# Redesigning a minibinder for caffeoyl-CoA O-methyltransferase

The target is caffeoyl-CoA O-methyltransferase from Alicyclobacillus.

Target sequence: MWMDRTSYAEQLLPKDPNLTQVLHVLDAHGLPQMSVRPMLGQLLTVLSKGCQRALEIGTYAGYSGICIARGLTPEGRLVTIEQRANHAELAARNFRDAGLAEVVEIRVGDALEQLESLMKESGEPFDLVFIDADKPRYGKYLETVLPLCRVGAWIVCDNVLARDRVLDPNDQNPTPAAMRRFNQGLFHHPRLTSALLPIYDGIALARVGPTSG

Starting binder: RFNLSLEQEDKLLSKLYKVKNRFYDELEDELKKEGKSMVSDFTEENKNKQLSEQLRFVFKNLDGDYTDEEKEYMKYVLVDDFDEYQEPFIKSQ

The two are predicted to dock like this:
């Protein structure tokens, strides 16, 4: 029996002790292993290469934040938003232990409120946005972050298959229904050129285009 | 399924997630005082109890009046989220 495709791909990744430490810290605190899967983490590093400013919605313990930050330019910065203060504190420790305390800014609070604050600050546009939070709000997150993005920015979204519930059109519960609408919007948005990778729980990728024409 | 506009859904979700996050903050604090953790408490045996406690907490602590349809919408959001949240805990058993 051959190794499955996912296992083969993941075993190619070099070990990163900072990521291993995040997983250990989660176990030590009795928290669930809900961090991004390893190849999504590596994809975020690949896409963050050359990026100067990245945004993450959903910090958790900092696994994906480390993946993004390690690809940024030397002057690059990550803004990551986490609603729960105890998770944000844990992530801050993990970023510090990874040597990323000056690279990563954690904002604690409701994501839409924090995005509104970012818009008012009129900072430099984002080169990369990662959405990995409450699925029913993905559509609102997308529309809110688009004005903050540089033309040519990446938008990456995790869990867009909603544990395959999007596949059943008769499942009209709020989460799979919202995710189907989000996926349709992502592929038909006039500013986005999008792909969906059916690996893990679905990874959506979009490239941001100009506002008109 | 629900006869709600996207704007109505956004308003409900904003209120819902604040109270849901408060539930988990308080639960984690309570478990820590008892020498327990989220992983140790969220078992297959406890899942219906944990979901019921979340539903009671959230609807007791939501501000304002809601129609039956709005309550049902928010209930199904919590159920969907709970199923996703519970899965890593169950698998770690």
């Amino acid at each position: 029996m051959w190794m499955d495709r996912t296992s083969y791909a993941e075993q190619l990744l070099p070990k990163d002790p900072n990521l291993t430490q995040v997983l250990h810290v989660l176990d030590a605190h009795g928290l669930p292993q809900m961090s991004v899967r390893p190849m999504l983490g590596q994809l975020l590093t690949v896409l963050s290469k050359g990026c100067q400013r990245a945004l993450e919605i959903g910090t958790y313990a900092g696994y994906s934040g480390i993946c993004i930050a390690r690809g940024l330019t030397p002057e690059g910065r990550l803004v990551t938003i986490e609603q729960r203060a105890n998770h944000a504190e844990l992530a801050a420790r993990n970023f510090r232990d990874a040597g990323l305390a000056e690279v990563v800014e954690i904002r604690v609070g409701d994501a839409l409120e924090q995005l509104e604050s970012l818009m008012k600050e009129s900072g430099e546009p984002f080169d990369l946005v990662f959405i990995d939070a409450d699925k029913p709000r993905y559509g609102k997150y997308l529309e809110t972050v688009l004005p903050l993005c540089r033309v040519g920015a990446w938008i990456v979204c995790d869990n867009v298959l909603a544990r395959d519930r999007v596949l059943d059109p008769n499942d009209q519960n709020p989460t799979p229904a919202a995710m189907r609408r989000f996926n349709q919007g992502l592929f038909h948005h006039p500013r986005l050129t999008s792909a969906l990778l059916p690996i893990y729980d679905g990874i959506a990728l979009a490239r941001v285009g100009p506002t008109s024409g | 399924r629900f006869n709600l506009s996207l704007e109505q859904e956004d308003k409900l979700l904003s209120k819902l997630y604040k109270v849901k996050n408060r539930f988990y903050d308080e639960l984690e604090d309570e478990l820590k005082k008892e020498g327990k953790s989220m992983v140790s408490d969220f078992t297959e045996e406890n899942k219906n109890k944990q979901l019921s406690e979340q539903l009671r907490f959230v609807f007791k602590n939501l501000d304002g009046d809601y129609t039956d349809e709005e309550k049902e919408y928010m209930k199904y959001v919590l159920v969907d989220d709970f199923d996703e949240y519970q899965e890593p805990f169950i698998k770690s058993q």

All the structures and binding changes described here come from computation, and none was measured.

1. The first design made the swaps F2W, Y17N, N21D and F89W, and predicted affinity fell against the starting binder, our baseline. In the binder's first helix, Y17 had rested against the target's D134, P136 and R137. The smaller asparagine left that patch, making only a backbone hydrogen bond to target Q83, while binder W89 moved off target P32. Either loss of packing could have mattered.

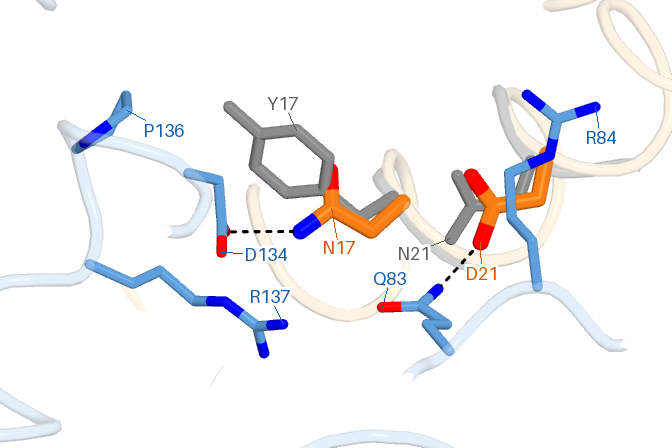
Y17N and N21D near target Q83, R84, D134, P136 and R137, with old side chains gray, new ones orange and target residues blue. The close-ups each come from a single predicted structure, whose polar contacts are dashed; the discussion ignores those that don't recur across predictions.

2. With L6Q, E28A, D80K and D83T, the design was expected to be a much weaker binder. It could not be placed reliably on the target, so only the old contacts offer clues. D80, in the binder's third helix, had formed a salt bridge with target R165 and hydrogen bonds with N173 and T175. A lysine there would plausibly repel the arginine, though E28A also removed a salt bridge, to target R84.

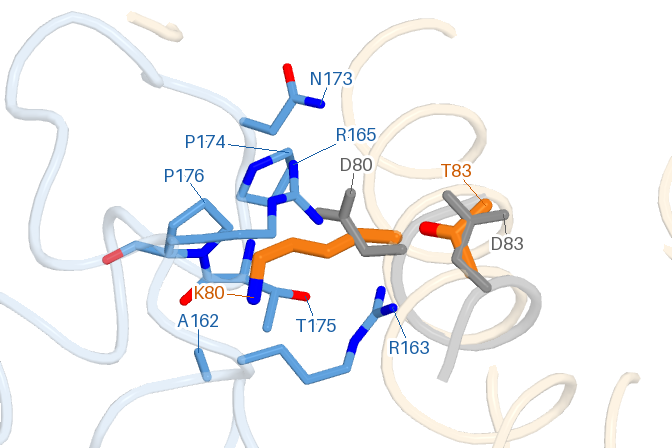
D80K and D83T, laid onto the earlier design's pose, near target R163, R165, N173 and T175.

3. R1M, E28Y and N48D left predicted affinity about where it was. Position 28 of the first helix gave up its salt bridge to target R84, and the tyrosine lay against target L31 and N86 instead. The new packing may have offset the lost charge pair. Binder M1 only grazed target Q172, and position 48 stayed clear of the interface.

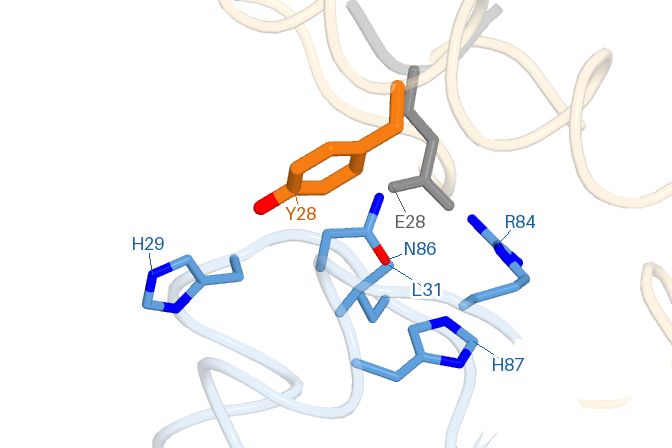
E28Y among target L31, R84 and N86.

4. Next came L6F, E9Q, D10E and E28Q, all in the first helix, with no real change in predicted affinity. The two glutamines replaced salt bridges to target R181 and R84 with hydrogen bonds. Meanwhile the longer E10 reached a new salt bridge with target R137, and F6 shifted from R181 to target K140. These gains and losses may have canceled out.

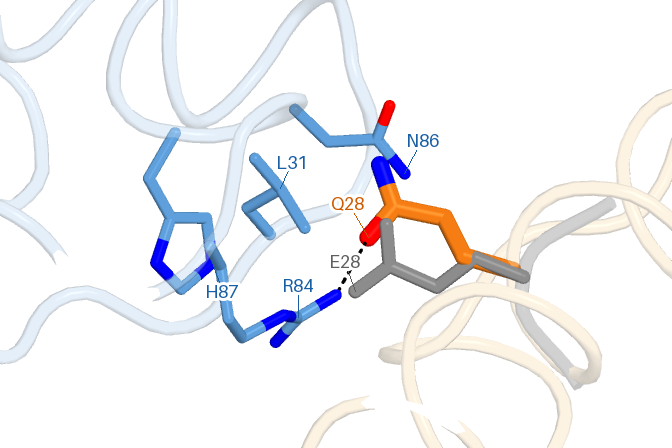
E28Q beside target R84 and N86.

5. The swaps Y24F, V77K, D83G and P88H sent predicted affinity sharply down. Binder V77 had offered a small nonpolar surface to target P174. The lysine kept that contact and added P136 and T175, but binder F2 lost P174 and D80 lost some hydrogen bonds. A charge may sit poorly between prolines, and glycine tends to loosen a helix, but neither swap was tested alone.

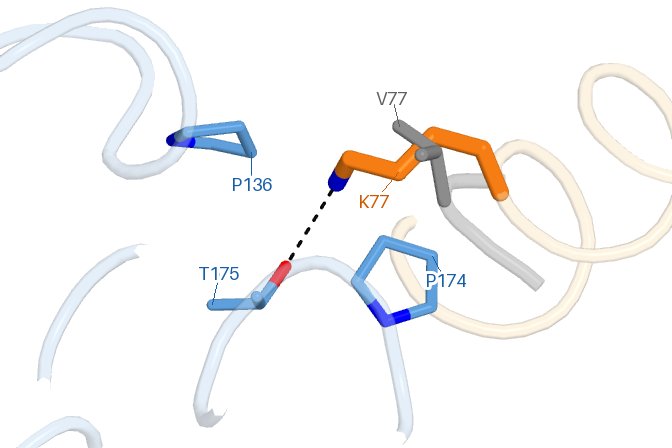
V77K beside target P136, P174 and T175.

6. A design carrying E28Y, V39L and P88A was expected to be a stronger binder, and it became the baseline. Y28 again lay against target L31 and N86. In the binder's loop, L39 preserved the backbone hydrogen bond to target G30, and A88 kept the proline's contact with target M34. Since E28Y had appeared in design 3 without a gain, its companions may have contributed. Alanine, for instance, generally suits a helix better than proline.

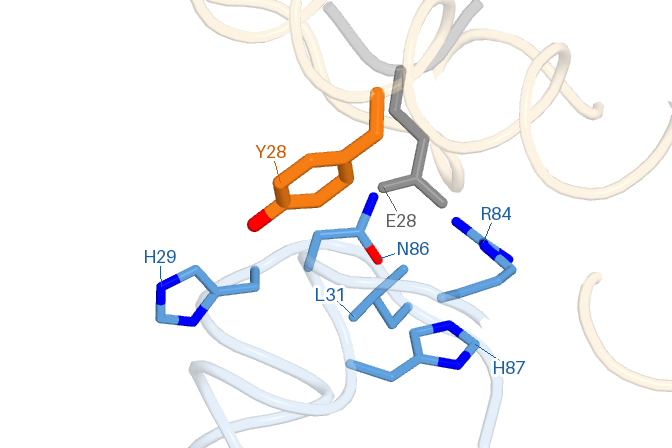
E28Y with target L31, R84 and N86 around it.

7. Predicted affinity dropped with R1Q, L13D, E87D and F89I. Binder L13 had covered target P136 and R137, and the short, charged aspartate held neither, which suggests that this spot wants a nonpolar side chain. Q1 also let go of target Q172 and N173. In the third helix, D87 retained the salt bridge to target R163, and I89 still met target P32, though not L31.

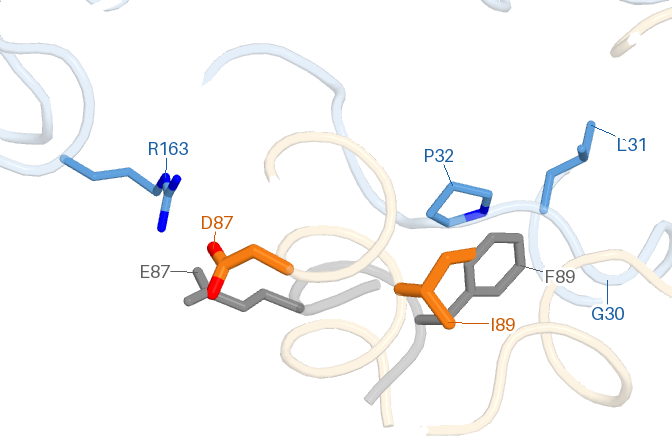
F89I and E87D near target L31, P32 and R163.

8. M38R, Y73F and F89Y produced a steep fall in predicted affinity. The methionine in the binder's loop and the phenylalanine at 89 had both touched target L31, and neither of their more polar replacements did. Binder Y28 lost L31 too, and D25 lost its salt bridge to target R84, while F73 stayed against target P174. Uncovering the hydrophobic L31 is one plausible cause.

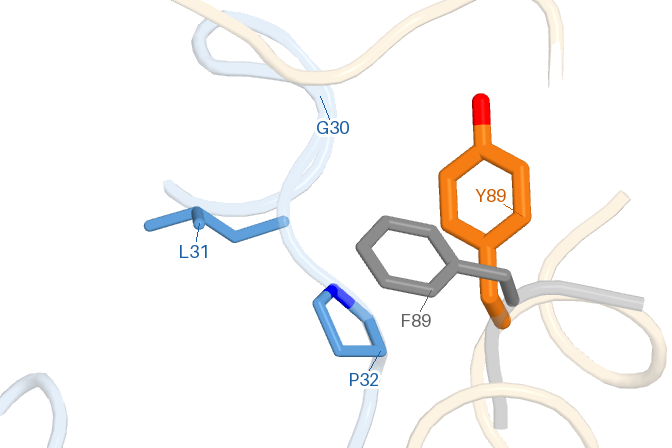
F89Y next to target G30, L31 and P32.

9. The combination of E9M, D10S, D80E and E84Y was expected to bind far more weakly. Salt bridges from binder E9 to target R181 and from binder E84 to target K135 both disappeared. The longer E80 still paired with target R165 and hydrogen-bonded to T175, and new polar contacts formed elsewhere. Design 4 had tolerated an uncharged residue at 9, so the loss at 84 is a likelier suspect, though the contacts do not explain the size of the drop.

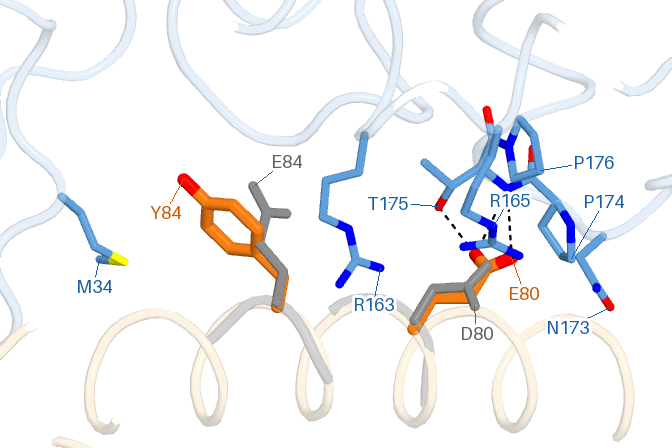
D80E and E84Y near target M34, R163, R165 and T175.

10. After R1K, E53L and E87D, predicted affinity held steady. The lysine at the binder's N-terminus still touched target Q172 but lost the hydrogen bond to N173. The shorter D87 hardly reached target R163 this time, and position 53, in the second helix, made no lasting contact. Both lost interactions therefore looked dispensable.

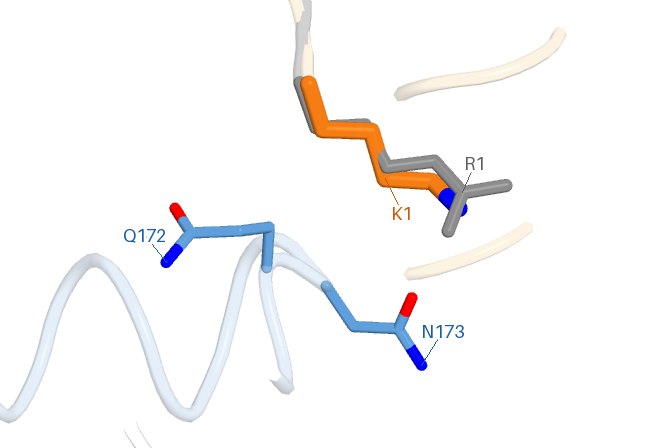
R1K beside target Q172 and N173.

11. Swapping in R1S, F2R and F89L also made little difference to predicted affinity. The binder's N-terminal residues released target Q172, N173 and P174, suggesting that this end contributed little. L89 covered target L31 and P32 just as phenylalanine had, so an aromatic ring did not seem necessary there.

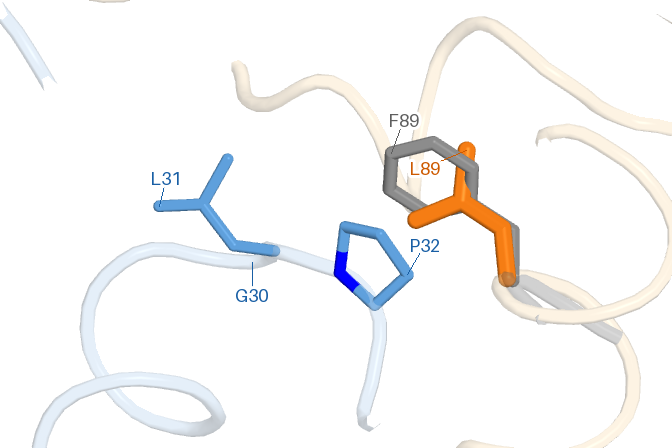
F89L against target L31 and P32.

12. With S14D, F23Y, K33S and F89I, predicted affinity rose, and this design took over as the baseline. In the first helix, S14 had only brushed target R137, whereas the aspartate formed a salt bridge with it. I89 kept target P32, and the binder's loop added a backbone hydrogen bond from M38 to target G30 and a contact from L39 to L31. Positions 23 and 33 stayed off the target. The new charge pair is an appealing explanation, but it was never isolated.

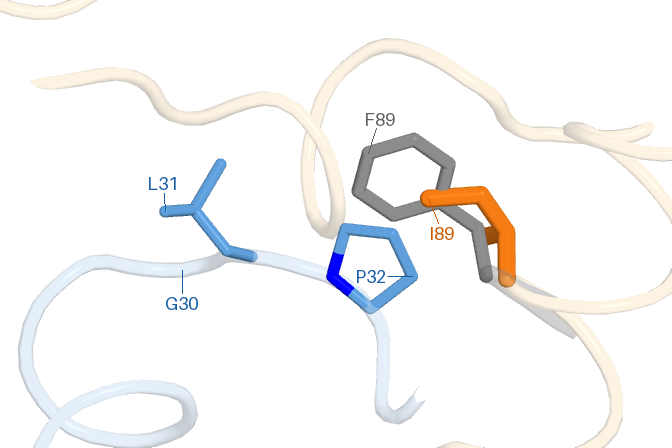
F89I near target G30, L31 and P32.

13. The design with L6H, E9R, K18V and D29N was expected to bind about as well as the baseline. Salt bridges from binder E9 to target R181 and from K18 to target E113 were lost, as was D29's hydrogen bond to target N86. H6 gained a hydrogen bond to R181, which may have compensated in part. Exposed salt bridges often add little, because water competes for both charges.

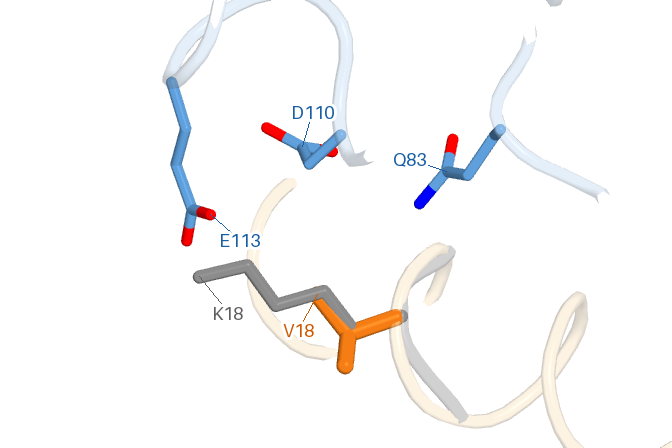
K18V near target Q83, D110 and E113.

14. Predicted affinity plunged with L13I, Y24G, D25F and L39I. Binder Y24 and D25 had both leaned on target R84, and D25 had hydrogen-bonded to the backbone of target A85. Glycine offered no side chain, and phenylalanine could touch A85 but not supply that bond. I13 lost target R137, and I39 lost its backbone bond to target G30. With several patches disturbed together, no single swap can be blamed.

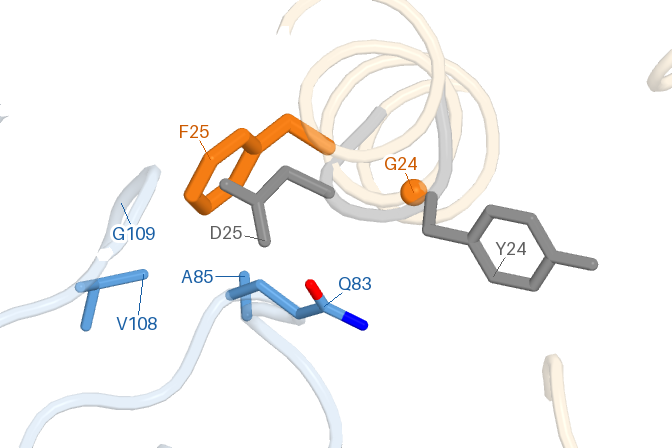
D25F and Y24G near target Q83 and A85, with the old binder laid onto the new pose.

15. N21Q, Y76F, E84R and Y85F gave a design expected to be a weaker binder. In the third helix, E84 had paired with target K135, and the arginine now put a positive charge beside that lysine, a likely source of repulsion. Binder F85 kept target P32 but lost M34, while F76 preserved the tyrosine's contacts. New hydrogen bonds from Q21 to target Q83 were evidently not enough to compensate.

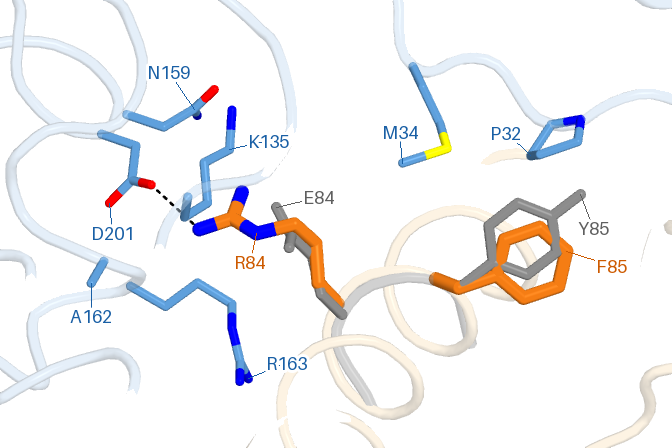
E84R and Y85F near target P32, M34, K135 and R163.

16. For Y17L, S37A, M38F and Y85T, the fall in predicted affinity was large. Leucine at 17 still reached target D134 and R137 but not P136, and threonine at 85 left target P32 and M34 altogether. Aromatic rings stack well against proline, so losing these tyrosines may have been costly. In the binder's loop, F38 also lacked the backbone hydrogen bond to target G30.

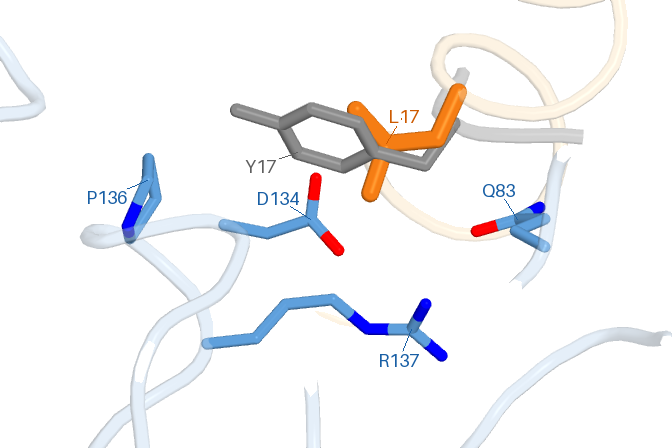
Y17L beside target D134, P136 and R137.

17. Introducing S37H, D80Y and I89W lowered predicted affinity. The tyrosine at 80 spread across target K135, A162, R165, N173, T175 and P176, but gave up the salt bridge to R165. Binder E84 ended up near the like-charged target D201, and M38 lost its backbone bond to target G30. Although H37 and W89 also touched more of the target, the added bulk apparently did not repay the lost polar contacts.

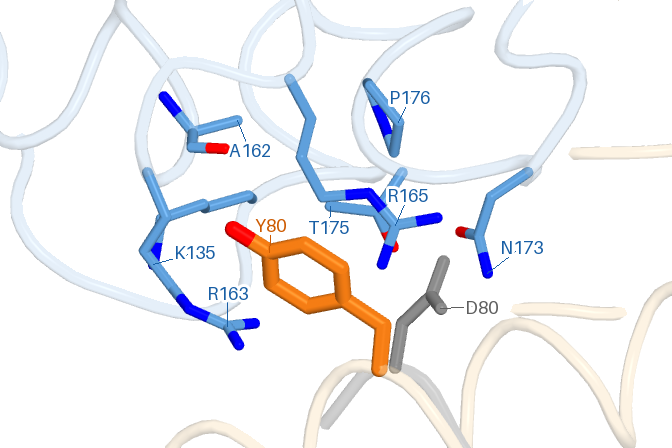
D80Y among target K135, A162, R165, N173 and T175.

18. The swaps N21H, D25Y, Y85W and S92M were expected to make a weaker binder. H21 gained hydrogen bonds to target R84 and D134, and W85 stayed against target P32 and M34. However, Y25 left R84 and lost the bond to the target's A85 backbone, while M92, near the binder's C-terminus, lost serine's bond to the backbone of target Q33. Small polar side chains may fit these backbone sites better than bulky ones.

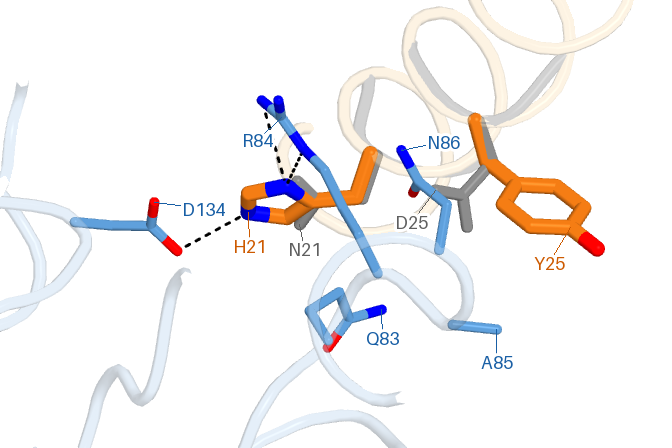
N21H and D25Y near target Q83, R84, A85, N86 and D134.

The best design overall was design 12, predicted to bind more strongly than the start and with a confidently modelled interface. It carried E28Y, V39L and P88A from design 6, plus S14D, F23Y, K33S and F89I.

Final binder: RFNLSLEQEDKLLDKLYKVKNRYYDELYDELKSEGKSMLSDFTEENKNKQLSEQLRFVFKNLDGDYTDEEKEYMKYVLVDDFDEYQEAIIKSQ

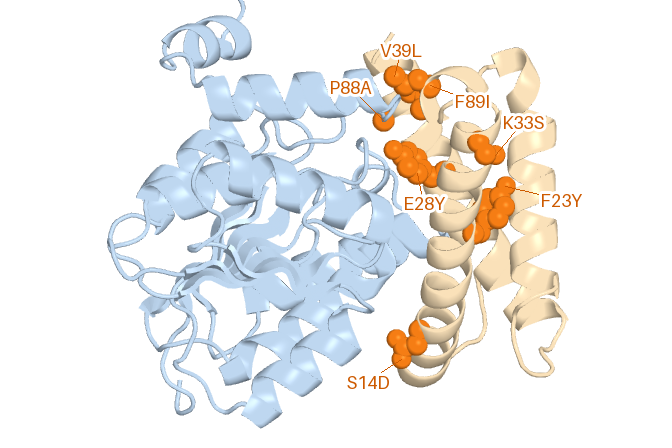
The final complex, with the target pale blue, the binder pale orange and side chains that differ from the start shown as orange spheres.

The predictions favor a binder that meets this target's basic residues with acids and covers its prolines and hydrophobic loop, although grouped swaps make each preference an inference. The favored acids are binder D14 for target R137, D80 for R165 and E84 for K135, with D25 beside target R84 and the A85 backbone. For packing, they favor binder L13 and Y17 over target P136, Y73, Y76 and V77 around target P174, and Y85 on target P32 and M34. Binder Y28, M38 and L39 cover target L31, with the loop's backbone bonded to G30. Position 89 accepted isoleucine, leucine or phenylalanine beside target P32.

The binder's N-terminus and the salt bridges from positions 9, 18 and 87 looked more forgiving. The predictions argue against positive charges at binder positions 38, 77, 80 and 84, smaller residues at 17 and 85, glycine at 24, aromatic rings at 25 and 80, and tyrosine or tryptophan at 89.